# Fitting a nanobody to a phage tail assembly protein

The site on this phage tail assembly protein from Nitrobacteraceae posed a mixed chemical problem. Its helices carried nonpolar side chains beside charged ones, while its N-terminal loop offered exposed backbone. A binder had to cover the greasy surface without stranding polar groups away from water.

Target sequence: MTGPVMEVQLTQPVNIDGVAYDKLAVASLDAIARFNTAGPERVLLSMSRVFGVPRRVIRHLTNEDTQRAGDLIVQFLNDAARASRQFEI

Starting nanobody: QVQLQESGGGLVQTGGSLRLSCKASGRGYTIGIMAWSRQAPGKQREFVASISMERDTTYYSGSVKGRFTVSRDNAKETVYLQMNDLKPEDSAVYYCAAFATRRVGGELQLSLYWGRGTQVTVSS

Predicted complex (target, then binder):
Amino acid sequence: MTGPVMEVQLTQPVNIDGVAYDKLAVASLDAIARFNTAGPERVLLSMSRVFGVPRRVIRHLTNEDTQRAGDLIVQFLNDAARASRQFEI
Amino acid sequence: QVQLQESGGGLVQTGGSLRLSCKASGRGYTIGIMAWSRQAPGKQREFVASISMERDTTYYSGSVKGRFTVSRDNAKETVYLQMNDLKPEDSAVYYCAAFATRRVGGELQLSLYWGRGTQVTVSS
Repeated sequence: MTGPVMEVQLTQPVNIDGVAYDKLAVASLDAIARFNTAGPERVLLSMSRVFGVPRRVIRHLTNEDTQRAGDLIVQFLNDAARASRQFEI
Repeated sequence: QVQLQESGGGLVQTGGSLRLSCKASGRGYTIGIMAWSRQAPGKQREFVASISMERDTTYYSGSVKGRFTVSRDNAKETVYLQMNDLKPEDSAVYYCAAFATRRVGGELQLSLYWGRGTQVTVSS
């Protein structure tokens, strides 16, 4: 059984400084764990860190692609918080 | 706190295979996801694979999909990373990670814990 790739394929690719971005791939688990929702600037910076792309890439996403990227992060955090068992020693 | 202990690293030739293990232990925590990341010299630590402890949902980085398989054995509190068709660029210290929650003062807190890492070296 194979699982999905930790990526979001962009419906509207972004071109920043001659570099084309057609997908966002999760790069940092630490960034997911430290995701900061305290205001739009913090959210933008957190997403930039999670996906390892410049902030301008995040700023230029369509609303749809931003939502899809956010949904991936939310899904991961929800799975992280809904454990089925507790370790005991 | 959660303790993670990796094992199974070593030296292997290009095209070879290795299986890494990570055993989790601790009290008062619930682990929702266990994951693998790796760090090569001079590079940032990068995501490799993860698995939900509640479900068999798995995720992979694009660079390892099709070659690596993450799995779990909840009875042994252990996750595995089967690494096949290894390449020199897979050489790194591989770290086990756990996203775990605990209730503190009536509040649920999520934390990420890391193991000490195990070296994987793939020779030409």

All structures and binding effects were computed rather than measured, and could be mistaken. Numbering ran sequentially along each chain, not by an antibody scheme. Each mutant was made from, and compared with, the best design so far, called the working design.

## Tyrosine in place of Ile33

The binder's Ile33, in CDR1, rested against target Phe76, Asp79 and Ala80. With tyrosine there, binding was predicted to be severely compromised. The mutant could not be placed reliably, perhaps because the ring was too long for the space.

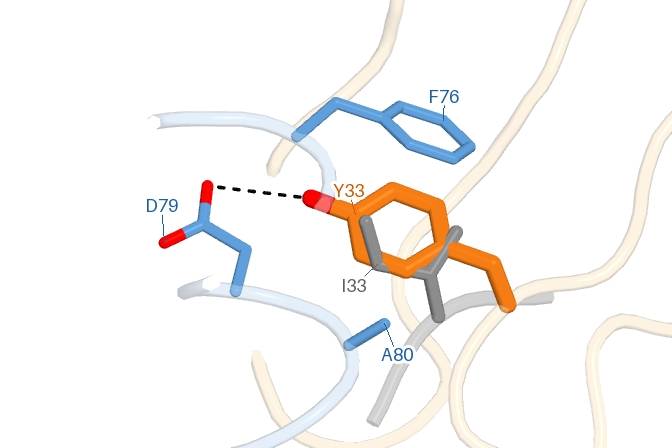
Tyrosine (orange) in place of Ile33 (gray), with target Phe76, Asp79 and Ala80 (blue). These views use one predicted model apiece and draw its polar contacts as dashes; the text goes by what most predictions agree on, which may be fewer bonds.

## Isoleucine in place of Tyr59

Tyr59 of CDR2 touched target Pro4 and Met6 and hydrogen-bonded to Gln75. The isoleucine mutant had lower predicted affinity than the working design. It reached target Val5, Met6 and Phe76, but this apparently did not repay the loss of the ring and its hydrogen bond.

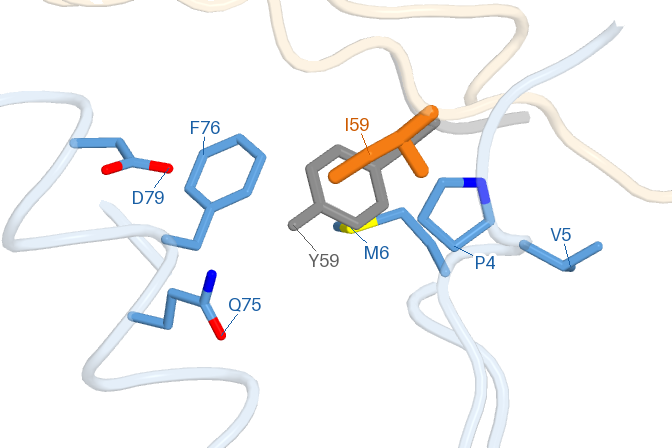
Isoleucine in place of Tyr59, with target Pro4, Val5, Met6, Gln75 and Phe76.

## Glutamate in place of Gly32

Gly32 of CDR1 grazed target Asp79 and Ala80. Here glutamate sharply lowered predicted binding. No dependable pose emerged. Adding a side chain may have crowded the interface or strained the loop.

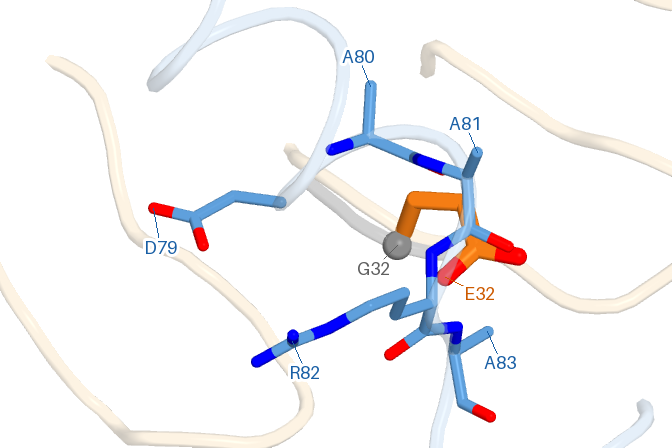
Glutamate in place of Gly32, overlaid on the earlier pose, with target Asp79 through Ala83.

## Alanine in place of Thr58

Thr58 of CDR2 brushed target Thr2, Gly3 and Pro4. Substituting alanine increased the binder's computed affinity, and this mutant became the working design. Alanine kept only faint contact with target Gly3 and Pro4. No new contact explained the gain, though a smaller side chain may have left the target's N-terminus more room.

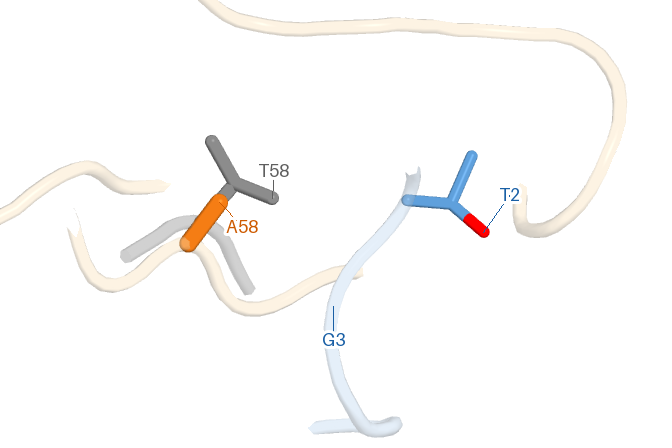
Alanine in place of Thr58, with target Thr2 and Gly3.

## Proline in place of Leu112

Leu112 of CDR3 lay against target Leu29, Asp30 and Ala33. For the proline mutant, predicted affinity fell. Proline reached only Ala33, and binder Phe99 lost target Ile32 and Ala80. The short, rigid ring probably both covered less of the helix and bent CDR3.

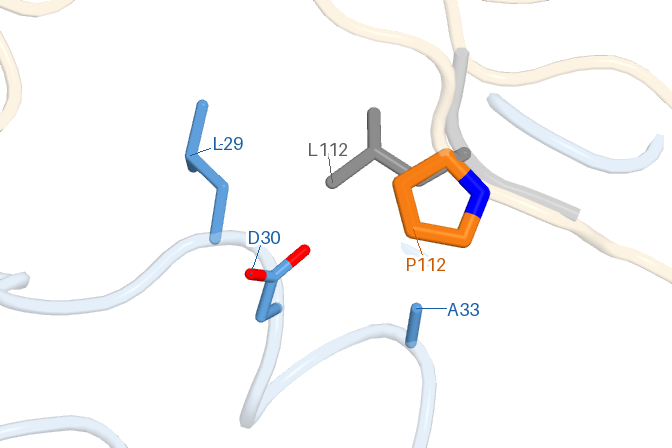
Proline in place of Leu112, with target Leu29, Asp30 and Ala33.

## Tyrosine in place of Glu54

Glu54 of CDR2 leaned on target Arg82. With tyrosine there, binding was predicted to improve, and the substitution was carried forward. Tyrosine touched both Asp79 and Arg82 of the target, although binder Ser52 lost its contact with Asp79. The ring probably offered a broader surface while removing a negative charge near the aspartate.

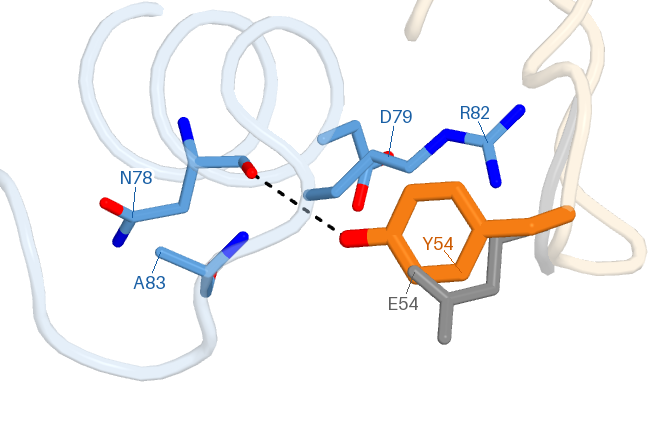
Tyrosine in place of Glu54, with target Asn78, Asp79, Arg82 and Ala83.

## Aspartate in place of Gly32

Binder Gly32 now lay just within reach of target Asp79, Ala80 and Arg82. The aspartate mutant had far lower predicted affinity. Its placement was uncertain, as with glutamate, so shortening the acidic side chain had brought no evident relief.

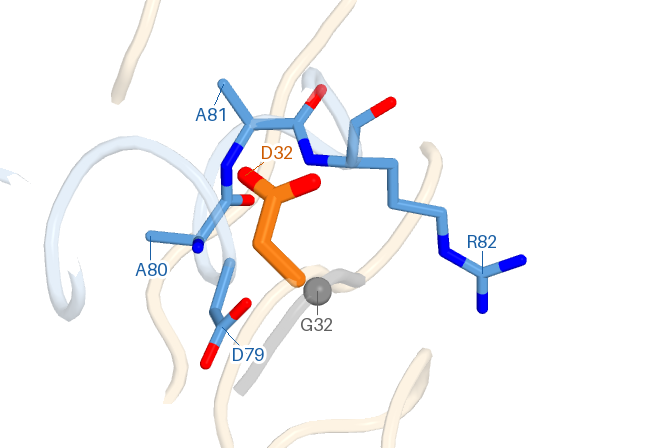
Aspartate in place of Gly32, overlaid on the earlier pose, with target Asp79 through Arg82.

## Valine in place of Ala35

Ala35 of CDR1 made marginal contact with target Leu29. Here valine greatly lowered modelled binding. It pressed against Leu29, but binder Phe47 lost that same residue and binder Leu112 lost target Ala33. The extra bulk seemed to gain its contact by displacing better ones.

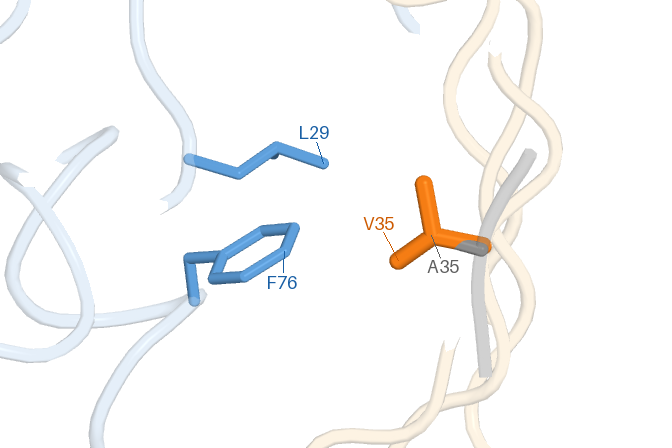
Valine in place of Ala35, with target Leu29 and Phe76.

## Threonine in place of Arg102

Arg102 of CDR3 had no persistent contact with the target. Substituting threonine increased the binder's predicted affinity, and the change joined the working design. Threonine also stayed off the target, but binder Ile51, Asp56 and Ala58 now met target Met1, while binder Tyr59 lost its hydrogen bond to target Gln75. The benefit appeared indirect, by a route the contacts did not reveal.

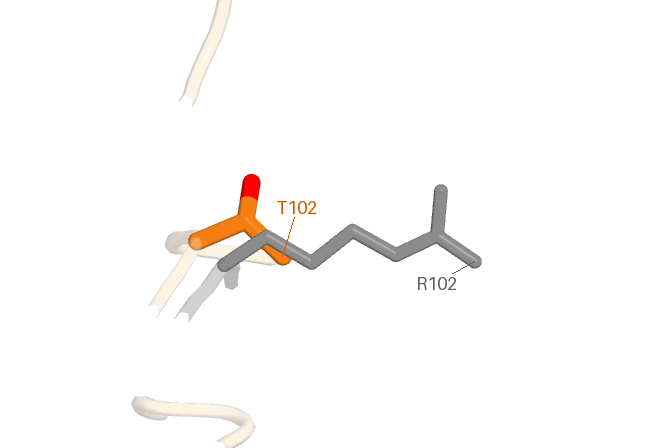
Threonine in place of Arg102, with no target residue near enough to draw.

## Valine in place of Gly32

Binder Gly32 still skimmed target Asp79, Ala80 and Arg82. For the valine mutant, computed affinity fell steeply. No trustworthy pose was found. Since valine is uncharged, repulsion from target Asp79 could not be the whole explanation at this position.

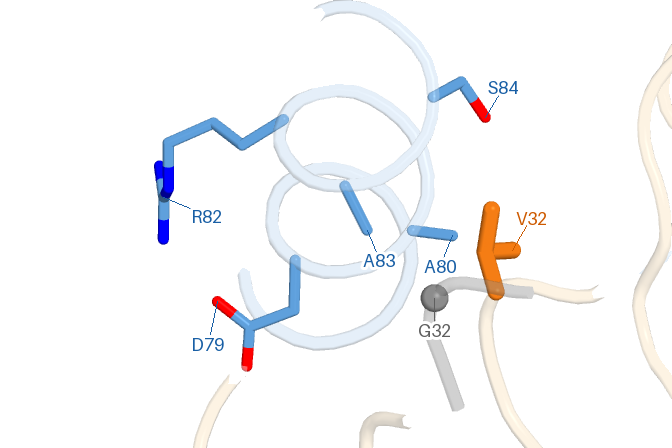
Valine in place of Gly32, with target Asp79, Ala80 and Arg82.

## Tyrosine in place of Ile51

Ile51 of CDR2 sat against target Met1. With tyrosine there, binding was expected to be badly compromised. The ring found no lasting partner, binder Thr30 and Ile31 lost target Arg82, and binder Ser50 lost target Phe76. Its bulk may have disturbed both CDR2 and neighbouring CDR1.

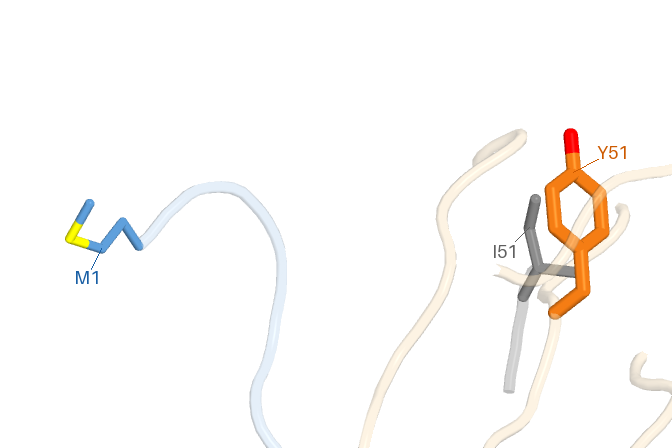
Tyrosine in place of Ile51, with target Met1.

## Isoleucine in place of Gly32

Binder Gly32 made only glancing contact with target Asp79, Ala80 and Arg82. The isoleucine mutant had much lower predicted affinity. It too lacked a reliable pose. Acidic and nonpolar replacements had fared alike, suggesting a need for glycine's small size or backbone freedom.

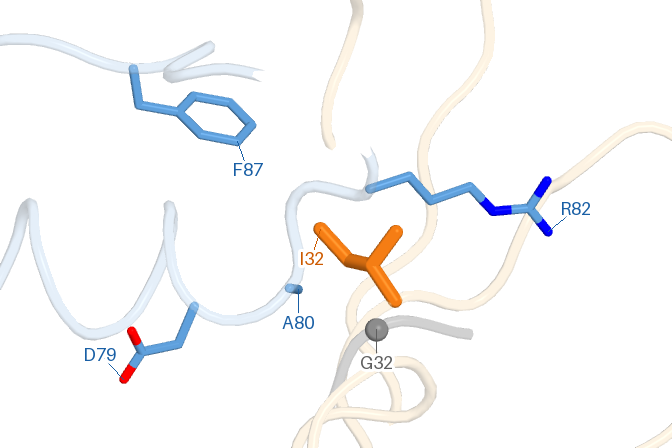
Isoleucine in place of Gly32, with target Asp79, Ala80, Arg82 and Phe87.

## Lysine in place of Ile31

Ile31 of CDR1 hydrogen-bonded through its backbone to target Arg82. Here lysine strongly lowered predicted binding. That bond vanished and the binder shifted: its Tyr54 left target Asp79 for Ala83 and Gln86, and its Arg55 came close to the like-charged target Arg82. The isoleucine side chain had probably helped hold the loop's backbone in position.

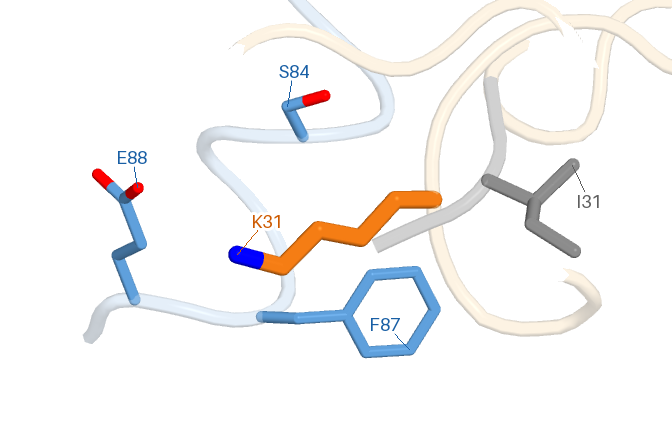
Lysine in place of Ile31, with target Ser84, Phe87 and Glu88.

## Asparagine in place of Asp56

Asp56 of CDR2 touched target Met1. Substituting asparagine greatly decreased the binder's computed affinity. The contact with Met1 disappeared. The two side chains are similar in size, so charge or hydrogen bonding may have mattered, but the lost contact hardly explained so large a drop.

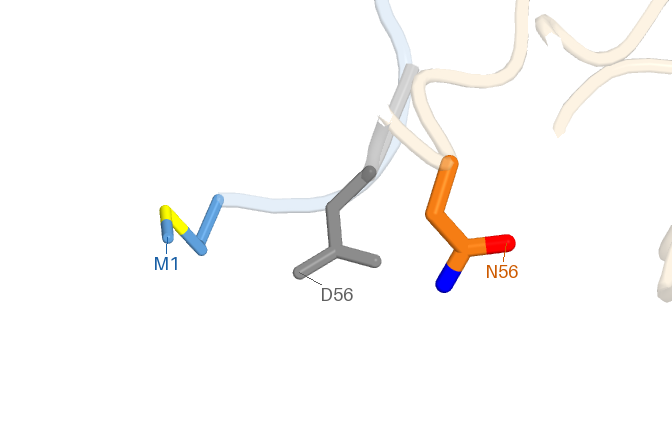
Asparagine in place of Asp56, with target Met1.

## Tyrosine in place of Arg55

Arg55 of CDR2 formed a salt bridge with target Asp79. For the tyrosine mutant, predicted affinity fell sharply. The ring settled on target Arg82 in a shifted pose, where binder Thr30 and Ile31 lost Arg82 and binder Ile51 lost target Met1. The charge pair had probably helped align the binder.

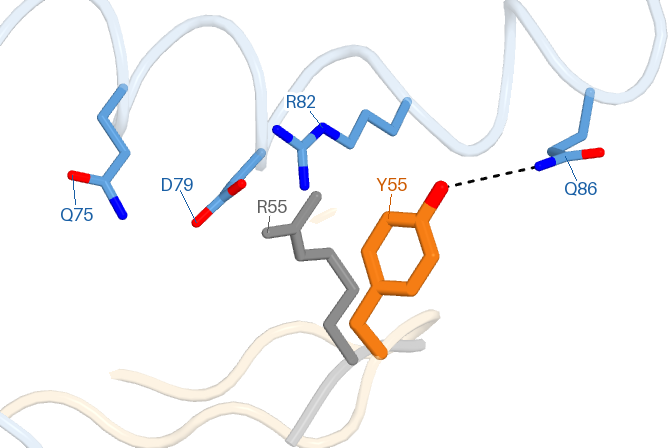
Tyrosine in place of Arg55, with target Gln75, Asp79, Arg82 and Gln86.

## Methionine in place of Leu108

Leu108 of CDR3 had no regular partner on the target. With methionine there, binding was predicted to suffer heavily. Methionine found no partner either, and binder Ile51, Asp56 and Ala58 all lost target Met1. Nothing in the local contacts explained that distant effect.

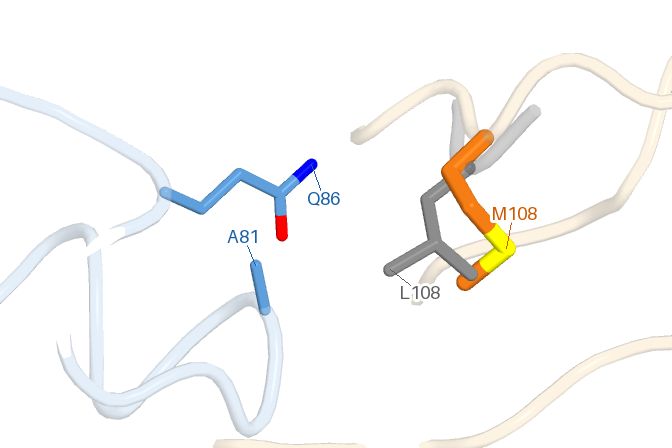
Methionine in place of Leu108, with target Ala81 and Gln86.

## Tyrosine in place of Leu108

The same unengaged binder leucine was next replaced by tyrosine. This mutant had far lower modelled affinity than the working design. Its backbone gained a hydrogen bond to target Arg85, but the same contacts with target Met1 disappeared. Both substitutions suggested that leucine supported the bound arrangement indirectly.

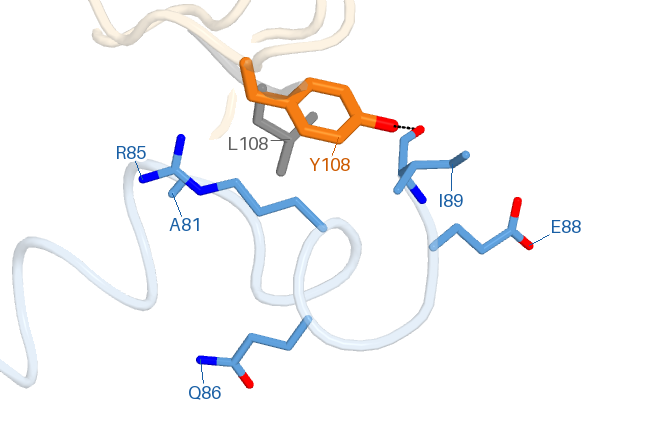
Tyrosine in place of Leu108, with target Ala81, Arg85 and Gln86.

## Threonine in place of Ala58

Ala58 of CDR2 by now rested on target Met1. Here restoring threonine greatly lowered predicted binding. Threonine only brushed target Gly3 and Pro4, binder Ile51 and Asp56 lost Met1, and binder Tyr60 lost its hydrogen bond to Met1's backbone. This supported the idea that alanine left room for the target's N-terminus.

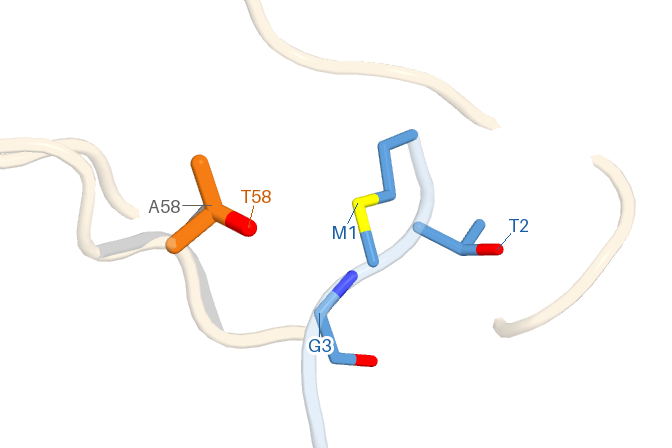
Threonine in place of Ala58, with target Met1, Thr2 and Gly3.

## Glutamate in place of Thr101

Thr101 of CDR3 touched target Ala81. Substituting glutamate decreased the binder's predicted affinity. That contact survived, but binder Ile31 lost its hydrogen bond to target Arg82, and binder Tyr54 lost target Asp79. The longer, charged side chain may have unsettled the fit around the end of the helix.

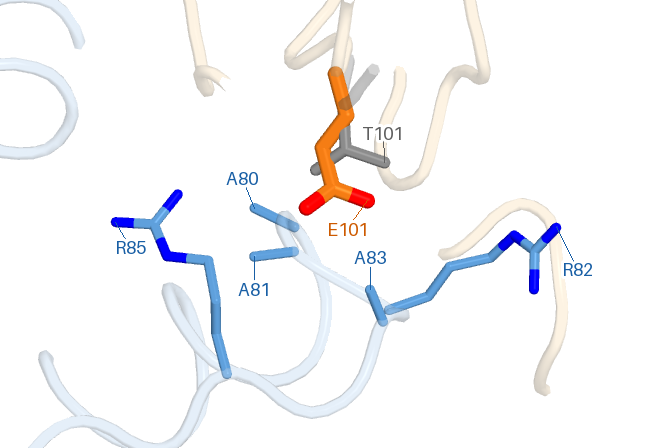
Glutamate in place of Thr101, with target Ala80, Ala81, Arg82 and Arg85.

## The final design and the target's preferences

The best design overall carried tyrosine in place of Glu54, alanine in place of Thr58 and threonine in place of Arg102. It was predicted to bind far better than the starting nanobody, and its interface was modelled with confidence.

Final sequence: QVQLQESGGGLVQTGGSLRLSCKASGRGYTIGIMAWSRQAPGKQREFVASISMYRDTAYYSGSVKGRFTVSRDNAKETVYLQMNDLKPEDSAVYYCAAFATTRVGGELQLSLYWGRGTQVTVSS

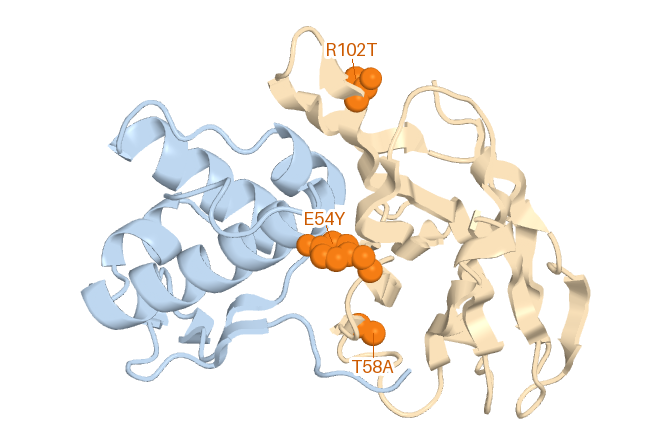
The final complex, with the target pale blue, the binder pale orange and the substituted side chains as orange spheres.

On the target's helices, the predictions favored closely fitted nonpolar side chains. Binder Ile33, Phe47, Phe99, Leu112 and Trp114 covered the patch around target Leu29, Ala33, Phe76 and Ala80. Beside it, target Asp79 and Arg82 were best served by a positive charge at binder position 55, an aromatic ring at 54 and the backbone of Ile31.

Along the target's N-terminal loop, the models favored backbone hydrogen bonds from binder framework residues Tyr60 and Val70, with the ring of Tyr59 alongside. Target Met1 fitted among binder Ile51, Asp56, Thr69 and the small Ala58.

Within the binder, the predictions argued against added bulk at Gly32, Ile33, Ala35, Ile51 or Ala58, lysine at 31, glutamate at 101, proline at 112, and removal of the charge at 55 or 56. They also favored threonine at 102 and leucine at 108, although neither steadily touched the target, so lying outside the interface did not make a position free to change.